Biochemist: The target is peptidoglycan recognition protein 1 from Ovalentaria: MEQTVNIVSRLQWGAAAPKQKEALKGSAQRVVIHHTALQNCRGLPDSKEHLVSIQSMHMNQRGFDDIGYNFLIGGDGTVFEGRGWGVVGAHTKGHNQDSLGIAFMGNFNSDKLTEEALRSVKGLLLSGVSQNYIDPEFVLYGHRDLASTQCPGDNVYAALSHLRSGA

The starting minibinder is: QITAEELLEFLYKNLSKKELDKNLLIIVDYMLKKYGKKELREAAESFFKKNGAEKYLKQFQDLMDELANFDFSEKDR

The predicted pose of the binder on its target:
């Protein structure tokens, strides 16, 4: 039983090479949901500048090895490869070593999550579990559950219950 | 010594929209470090209201808050 998700590669969106990569030990035990807080993006043409800008800020301003998120999701449901599967991210202070970070591209304090993006994150999680990158008993968090932040925005945060209810 | 609001006014008058959009993350990060969260928030409130751009105030403040909370240790790379 294989869950296939079409993921836009780092090459396709123009990512810079990472400074280095730290392998995640085993499957991710937790998934942490973020938003970028930038202007909402739909798909690849709109998202490329934002992805490059986010990666540059993370690497050059904050000293990260790479874009901090493992994956990002645009408003049309397109999934973009960040650090990818099996790599330790830099997305939640003190909580990166056993988790994957997934960011919706936009500001969801006021804007609503699209049905396409919701379907895509569900598909991505199922694919990760199927491939053993995510523990089947993983715990789903919003960034605000682990830090003093409004991230991932109220509208994304409210949607997380739909992702948990499959148990 | 230029205030946060004076810098926002200067950038608005002297950069094109394309230049502002391209450099938004760097500008907000610089100002956050230089002025701190409180002064930058107050300056943005005044600046965007004066310029009839209150729709953009929320987006600016949300980005500022996100960048302020994206402060990791050297261990989180």
């Amino acid at each position: 039983m294989e869950q296939t998700v079409n993921i836009v590669s780092r090459l396709q969106w123009g990512a810079a090479a990472p400074k280095q990569k730290e392998a995640l030990k085993g499957s991710a035990q937790r998934v942490v949901i973020h938003h970028t807080a930038l202007q909402n993006c739909r798909g690849l043409p709109d998202s490329k500048e934002h992805l490059v800008s986010i990666q540059s800020m993370h690497m050059n301003q904050r000293g990260f090895d790479d874009i901090g998120y493992n994956f990002l999701i645009g408003g049309d449901g397109t999934v973009f490869e960040g650090r990818g599967w099996g790599v330790v991210g830099a997305h939640t202070k003190g909580h990166n070593q056993d988790s994957l970070g997934i960011a919706f591209m936009g500001n969801f304090n006021s804007d609503k999550l699209t049905e396409e993006a919701l379907r895509s994150v569900k598909g991505l999680l199922l694919s990760g579990v199927s491939q053993n990158y995510i523990d089947p008993e993983f715990v789903l968090y919003g960034h605000r559950d682990l830090a003093s932040t409004q991230c991932p925005g109220d509208n994304v945060y409210a949607a997380l219950s739909h992702l948990r209810s499959g148990a | 010594q230029i205030t946060a609001e004076e810098l926002l006014e200067f950038l608005y008058k002297n950069l094109s929209k394309k230049e502002l959009d391209k450099n938004l993350l760097i500008i907000v990060d610089y100002m956050l470090k230089k002025y701190g969260k409180k002064e930058l928030r107050e300056a943005a409130e005044s600046f965007f209201k004066k310029n009839g751009a209150e729709k953009y105030l929320k987006q600016f403040q949300d980005l500022m808050d996100e960048l302020a909370n994206f402060d990791f240790s050297e261990k989180d790379r």

Structural biologist: All structures and binding effects discussed here are computed; none is measured.

Biochemist: How does I26Q+D62E+D76P fare against the starting design? Binder I26 grazes target Q61, D62 hydrogen-bonds to target N107 and N109, and D76 to target G94 and N96.

Structural biologist: It is predicted to fare worse. Q26 gains a backbone hydrogen bond to Q61, but E62 loses the bond to N109, and P76 merely touches target F64. The lost bonds may outweigh the gain.

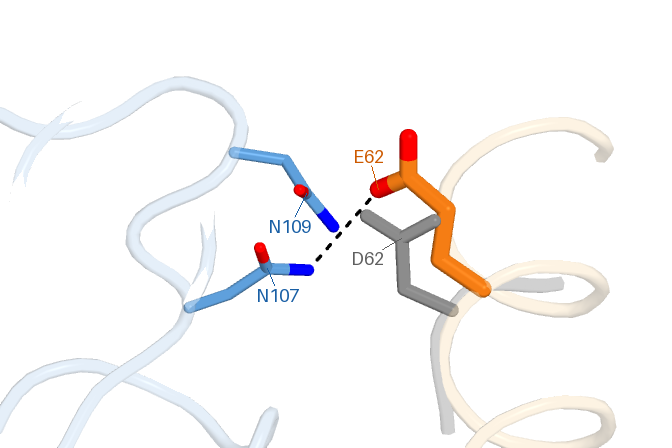
D62E beside target N107 and N109, with the old side chain gray, the new one orange and target residues blue. These views use one predicted model apiece and draw its polar contacts as dashes; the discussion ignores those that don't recur across predictions.

Biochemist: Would L25I+E66R bind less well? Binder L25 nestles against target L38, S53, I54 and M57, and E66 against target A37 and C151.

Structural biologist: Yes, far less well in the prediction, with no reliable placement. Isoleucine's early branch or arginine's length and charge might disturb the fit.

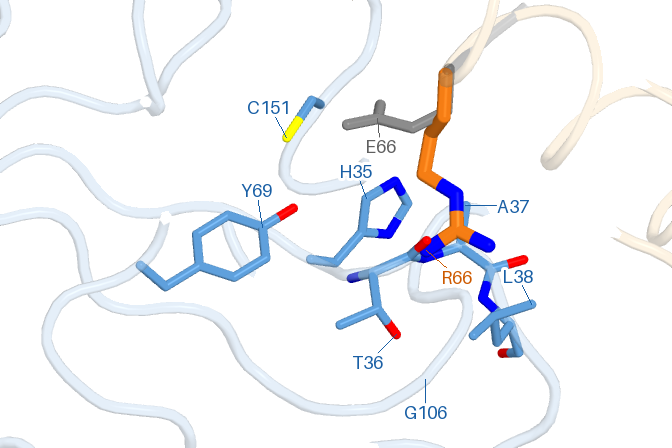
E66R laid onto the earlier pose, near target H35, A37 and C151.

Biochemist: Is I26V+L63F+N69H an improvement? Binder I26 brushes target Q61, L63 touches target L38, and N69 meets target T149 and the S148 backbone.

Structural biologist: No, a predicted regression. F63 adds target A37 and H69 keeps the old contacts, but V26 has no stable partner. Binder D29 also loses its hydrogen bond to Q61, a possible cause.

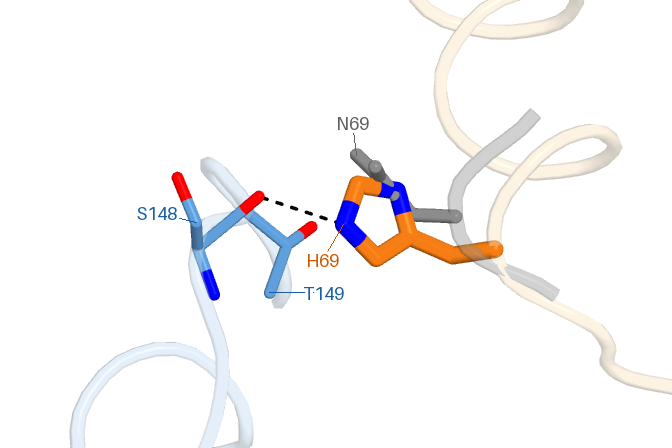
N69H beside target S148 and T149.

Biochemist: Briefly: L25A+D62Y and binding? Binder L25 occupies the patch around target I54, and D62 bonds to target N107 and N109.

Structural biologist: They are predicted to impair it severely, leaving the pose uncertain. Alanine probably underfills the greasy patch, while tyrosine may crowd the asparagines.

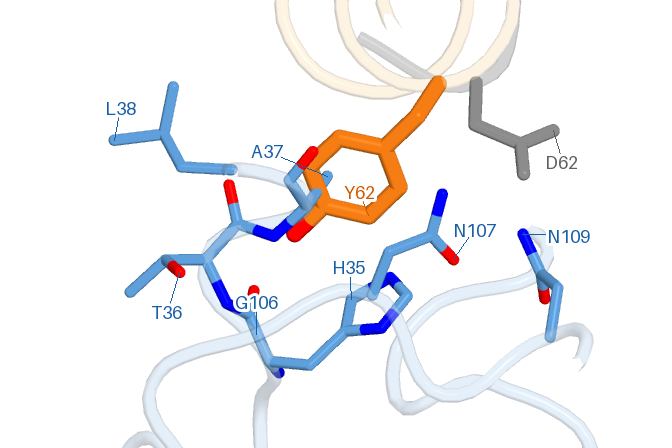
D62Y laid onto the earlier pose, near target N107 and N109.

Biochemist: Does I26F+K33R+F72M hold on more tightly? Binder I26 skims target Q61, K33 sits near the like-charged target R62, and F72 covers target F64 and A90 through K93.

Structural biologist: Yes, by prediction, so it becomes the running best. F26 leans on Q61, R33 stays near R62, and M72 keeps the same partners. Binder Q59 gains hydrogen bonds to target A37 and N107. These additions may help, though no single substitution can take credit.

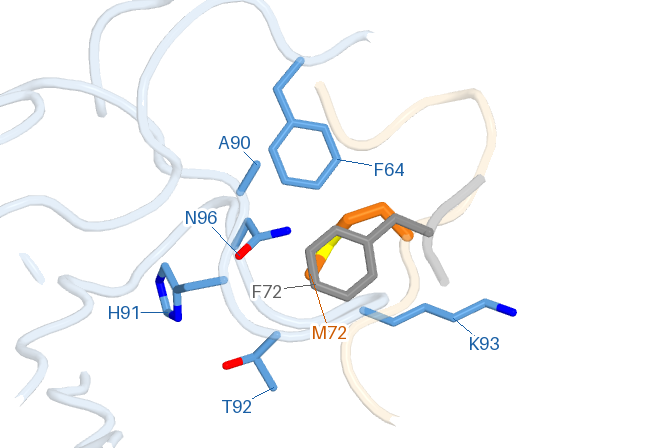
F72M against target F64 and A90 through K93.

Biochemist: Is the interaction likely to be reinforced by E66Y? In the running best, binder E66 hydrogen-bonds to target H35 and touches A37 and C151.

Structural biologist: No, it is expected to be badly undermined. Y66 hydrogen-bonds to target H58 and Y69 instead, while binder F70 loses target H91 and M72 loses target A90. The ring probably unsettles the binder's loop despite its new bonds.

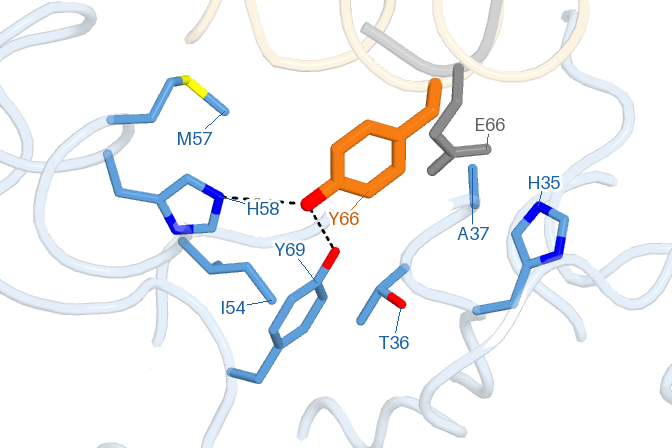
E66Y among target T36, A37, H58 and Y69.

Biochemist: How does D29H+D62K compare? Binder D29 touches target M57, hydrogen-bonds to Q61 and forms a salt bridge with R62; binder D62 engages target N107 and N109.

Structural biologist: It is predicted to fare much worse, without a trustworthy pose. Both carboxylates disappear, presumably taking the salt bridge and hydrogen bonds along.

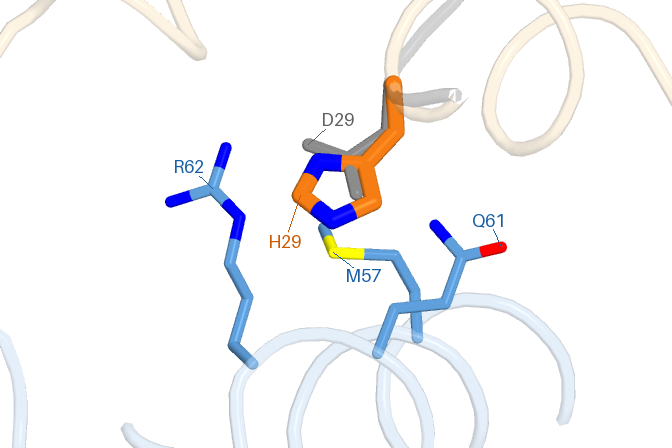
D29H laid onto the earlier pose, near target M57, Q61 and R62.

Biochemist: Would E66N+N69A bind less well? Binder E66 contacts target H35, A37 and C151, and N69 rests on target T149.

Structural biologist: No, it is predicted to bind better and becomes the running best. N66 hydrogen-bonds to the backbone of target H35 and T36, and A69 still touches T149. A short, neutral amide may suit this backbone edge, though alanine could contribute too.

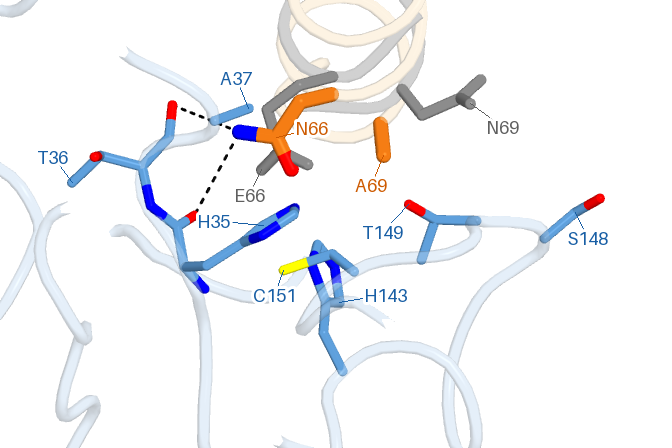
E66N and N69A near target H35, T36, A37 and T149.

Biochemist: Does F26Q+F70E+M72T improve binding? Binder F26 now spans target S53, S56, M57 and Q61. F70 lies against target H58, F64, Y69 and H91, and M72 against target F64 and A90 through K93.

Structural biologist: No, the prediction is a large regression. Q26 hydrogen-bonds to S53, but E70 and T72 only graze K93. Polar side chains probably cannot replace hydrophobic ones on this aromatic surface.

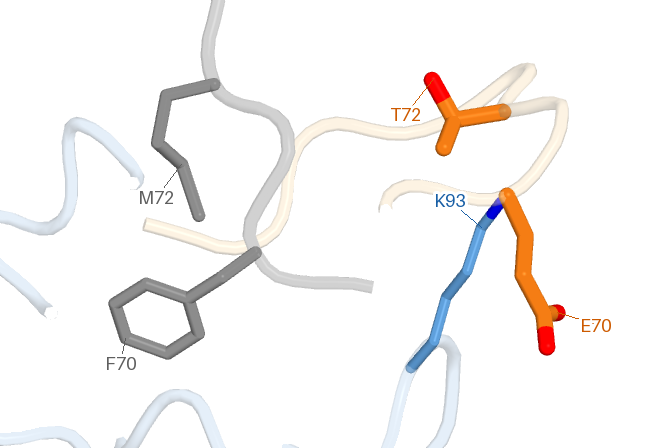
M72T and F70E near target K93, with the old binder laid onto the new pose.

Biochemist: What about D62Q+L63M+D76E and binding? Binder D62 bonds to target N107 and N109, L63 touches target A37 and L38, and D76 bonds to target G94 and N96.

Structural biologist: The model says they impair it. Q62 hydrogen-bonds only to N107, M63 loses A37, and E76 finds no lasting partner. The longer side chains may overshoot.

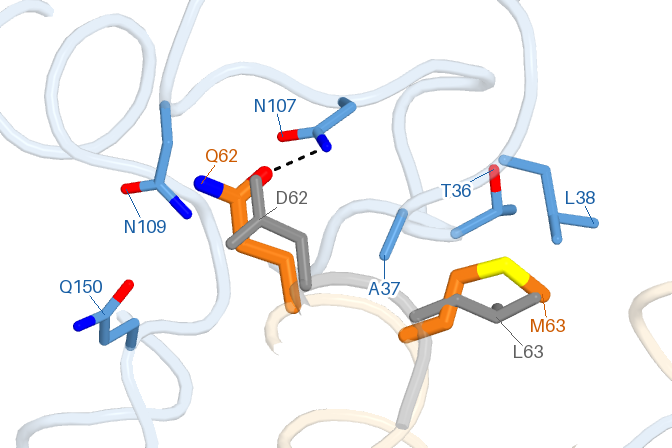
D62Q and L63M near target A37, L38, N107 and N109.

Biochemist: Does K58S+L63M+K75H grip more tightly? Binder K58 brushes target N109, L63 meets target A37 and L38, and K75 has no regular contact.

Structural biologist: Seemingly not; its predicted grip loosens. S58 and H75 make no stable contact, M63 again loses A37, and binder D76 loses its hydrogen bonds. Methionine may fit less snugly than leucine, but it never appears alone.

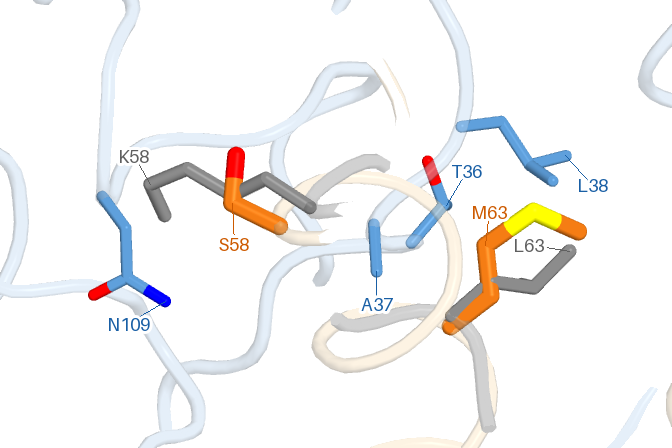
L63M and K58S near target A37, L38 and N109.

Biochemist: Is F26M likely to reinforce the interaction? Binder F26 lies along target S53, S56, M57 and Q61.

Structural biologist: No, predicted binding is left about as is, and F26 stays. M26 retains only Q61, including the backbone hydrogen bond, suggesting that the ring's wider coverage is dispensable.

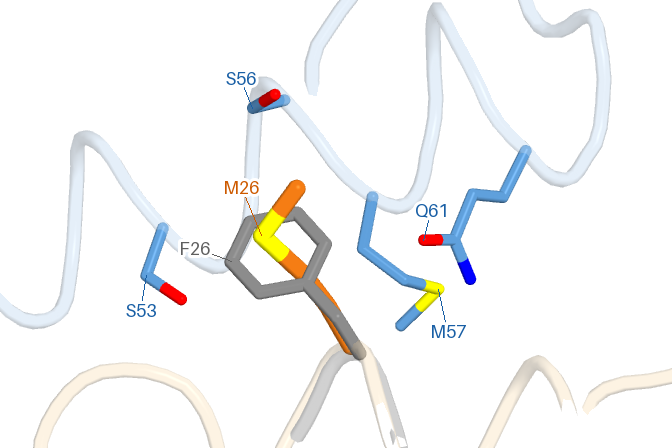
F26M beside target S53, S56, M57 and Q61.

Biochemist: How does D29S+N66F fare? Binder D29 contacts target M57, Q61 and R62, and N66 bonds to the backbone of target H35 and T36.

Structural biologist: Far worse by prediction, with no dependable pose. Serine cannot form the salt bridge, and phenylalanine may be too bulky, as tyrosine seems to be.

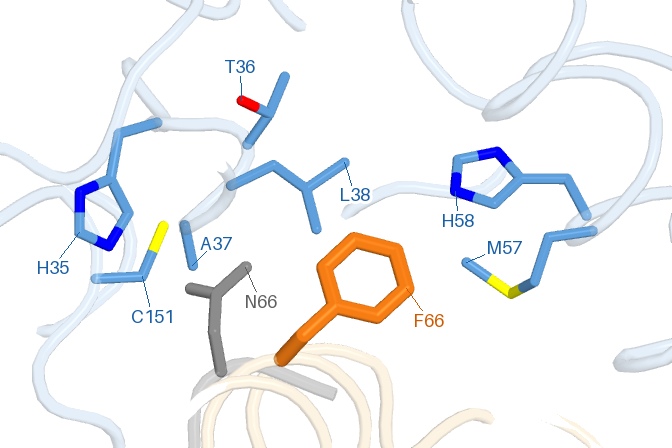
N66F near target H35, T36 and A37.

Biochemist: Would D71P bind less well? Binder D71 makes only glancing contact with target R62 and K93.

Structural biologist: No, it is predicted to bind better and becomes the running best. P71 settles against target F64, A90, H91 and T92, its backbone hydrogen-bonding to R62. Binder M72 shifts to R62, and E74 reaches target F64 and D65. Proline probably stiffens the loop while supplying a nonpolar ring.

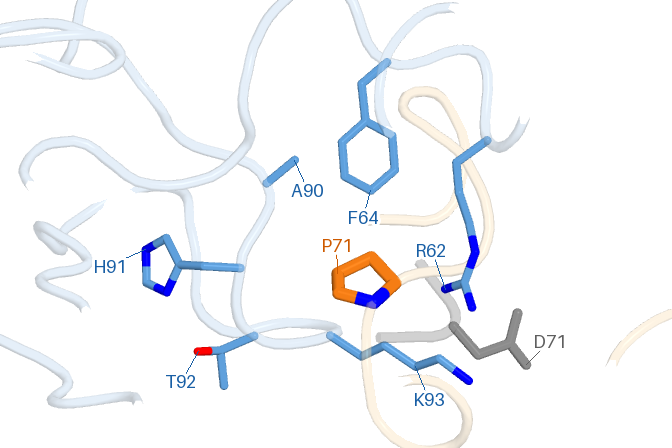
D71P among target R62, F64, A90, H91 and T92.

Biochemist: Is R33Q an improvement? Binder R33 hydrogen-bonds to the backbone of target Q61, close to the positive R62.

Structural biologist: No; predicted binding is about equal, so R33 stays. Q33 only skims both residues. Relief from repulsion may offset the lost bond.

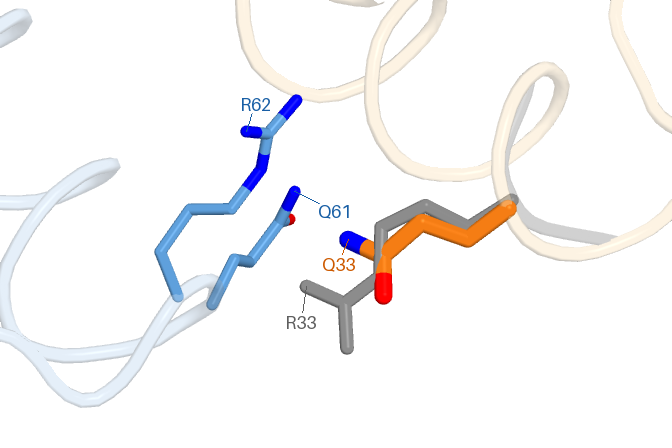
R33Q beside target Q61 and R62.

Biochemist: And D29E+R77K? Binder D29 contacts target M57 and Q61 and pairs with R62. Binder R77 pairs with target E22 and touches V88, A90 and N96.

Structural biologist: Little predicted effect, so neither is kept. E29 loses the hydrogen bond to Q61, and K77 trades V88 and N96 for a bond to target G89's backbone. Both salt bridges survive, which may explain the tie.

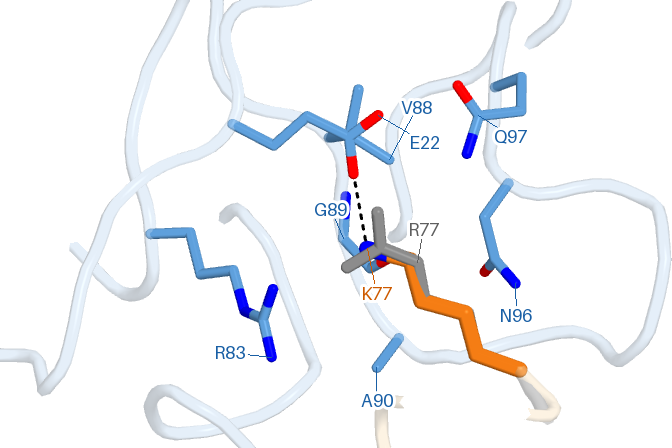
R77K near target E22, R83, G89 and A90.

Biochemist: Which design is best overall?

Structural biologist: The one with I26F+K33R+E66N+N69A+D71P+F72M, predicted to bind far better than the start, with a confidently modelled interface: QITAEELLEFLYKNLSKKELDKNLLFIVDYMLRKYGKKELREAAESFFKKNGAEKYLKQFQDLMDNLAAFPMSEKDR

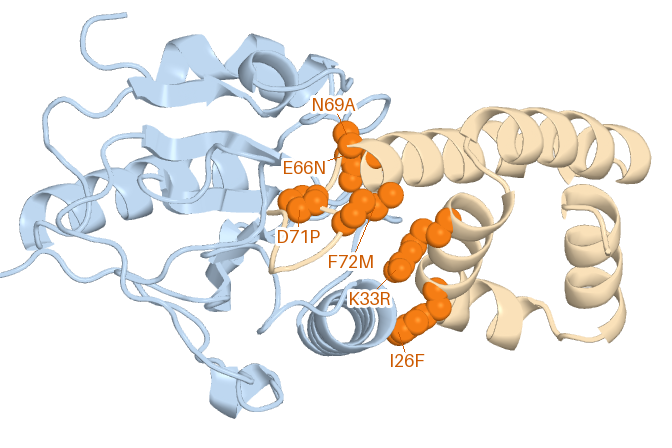
The final complex, target pale blue and binder pale orange, with side chains that differ from the start as orange spheres.

Biochemist: What does this target want from a binder?

Structural biologist: The predictions favor nonpolar rings, binder F70 and P71, against the surface around target F64 and H91, and leucines at binder 25 and 63 around target L38. Binder 26 takes phenylalanine or methionine beside target Q61.

They also favor an acid at binder 29 for target R62, aspartate at binder 62 for target N107 and N109, and a positive charge at binder 77 for target E22. Binder 66 suits a compact polar side chain, with asparagine accompanied by alanine at 69.

They argue against bulk at 66, polar replacements at 70 and 72, removing the acid at 29, and altering L25 or D62. Of these warnings, only tyrosine at 66 rests on a lone substitution; the others are inferred from combined mutants.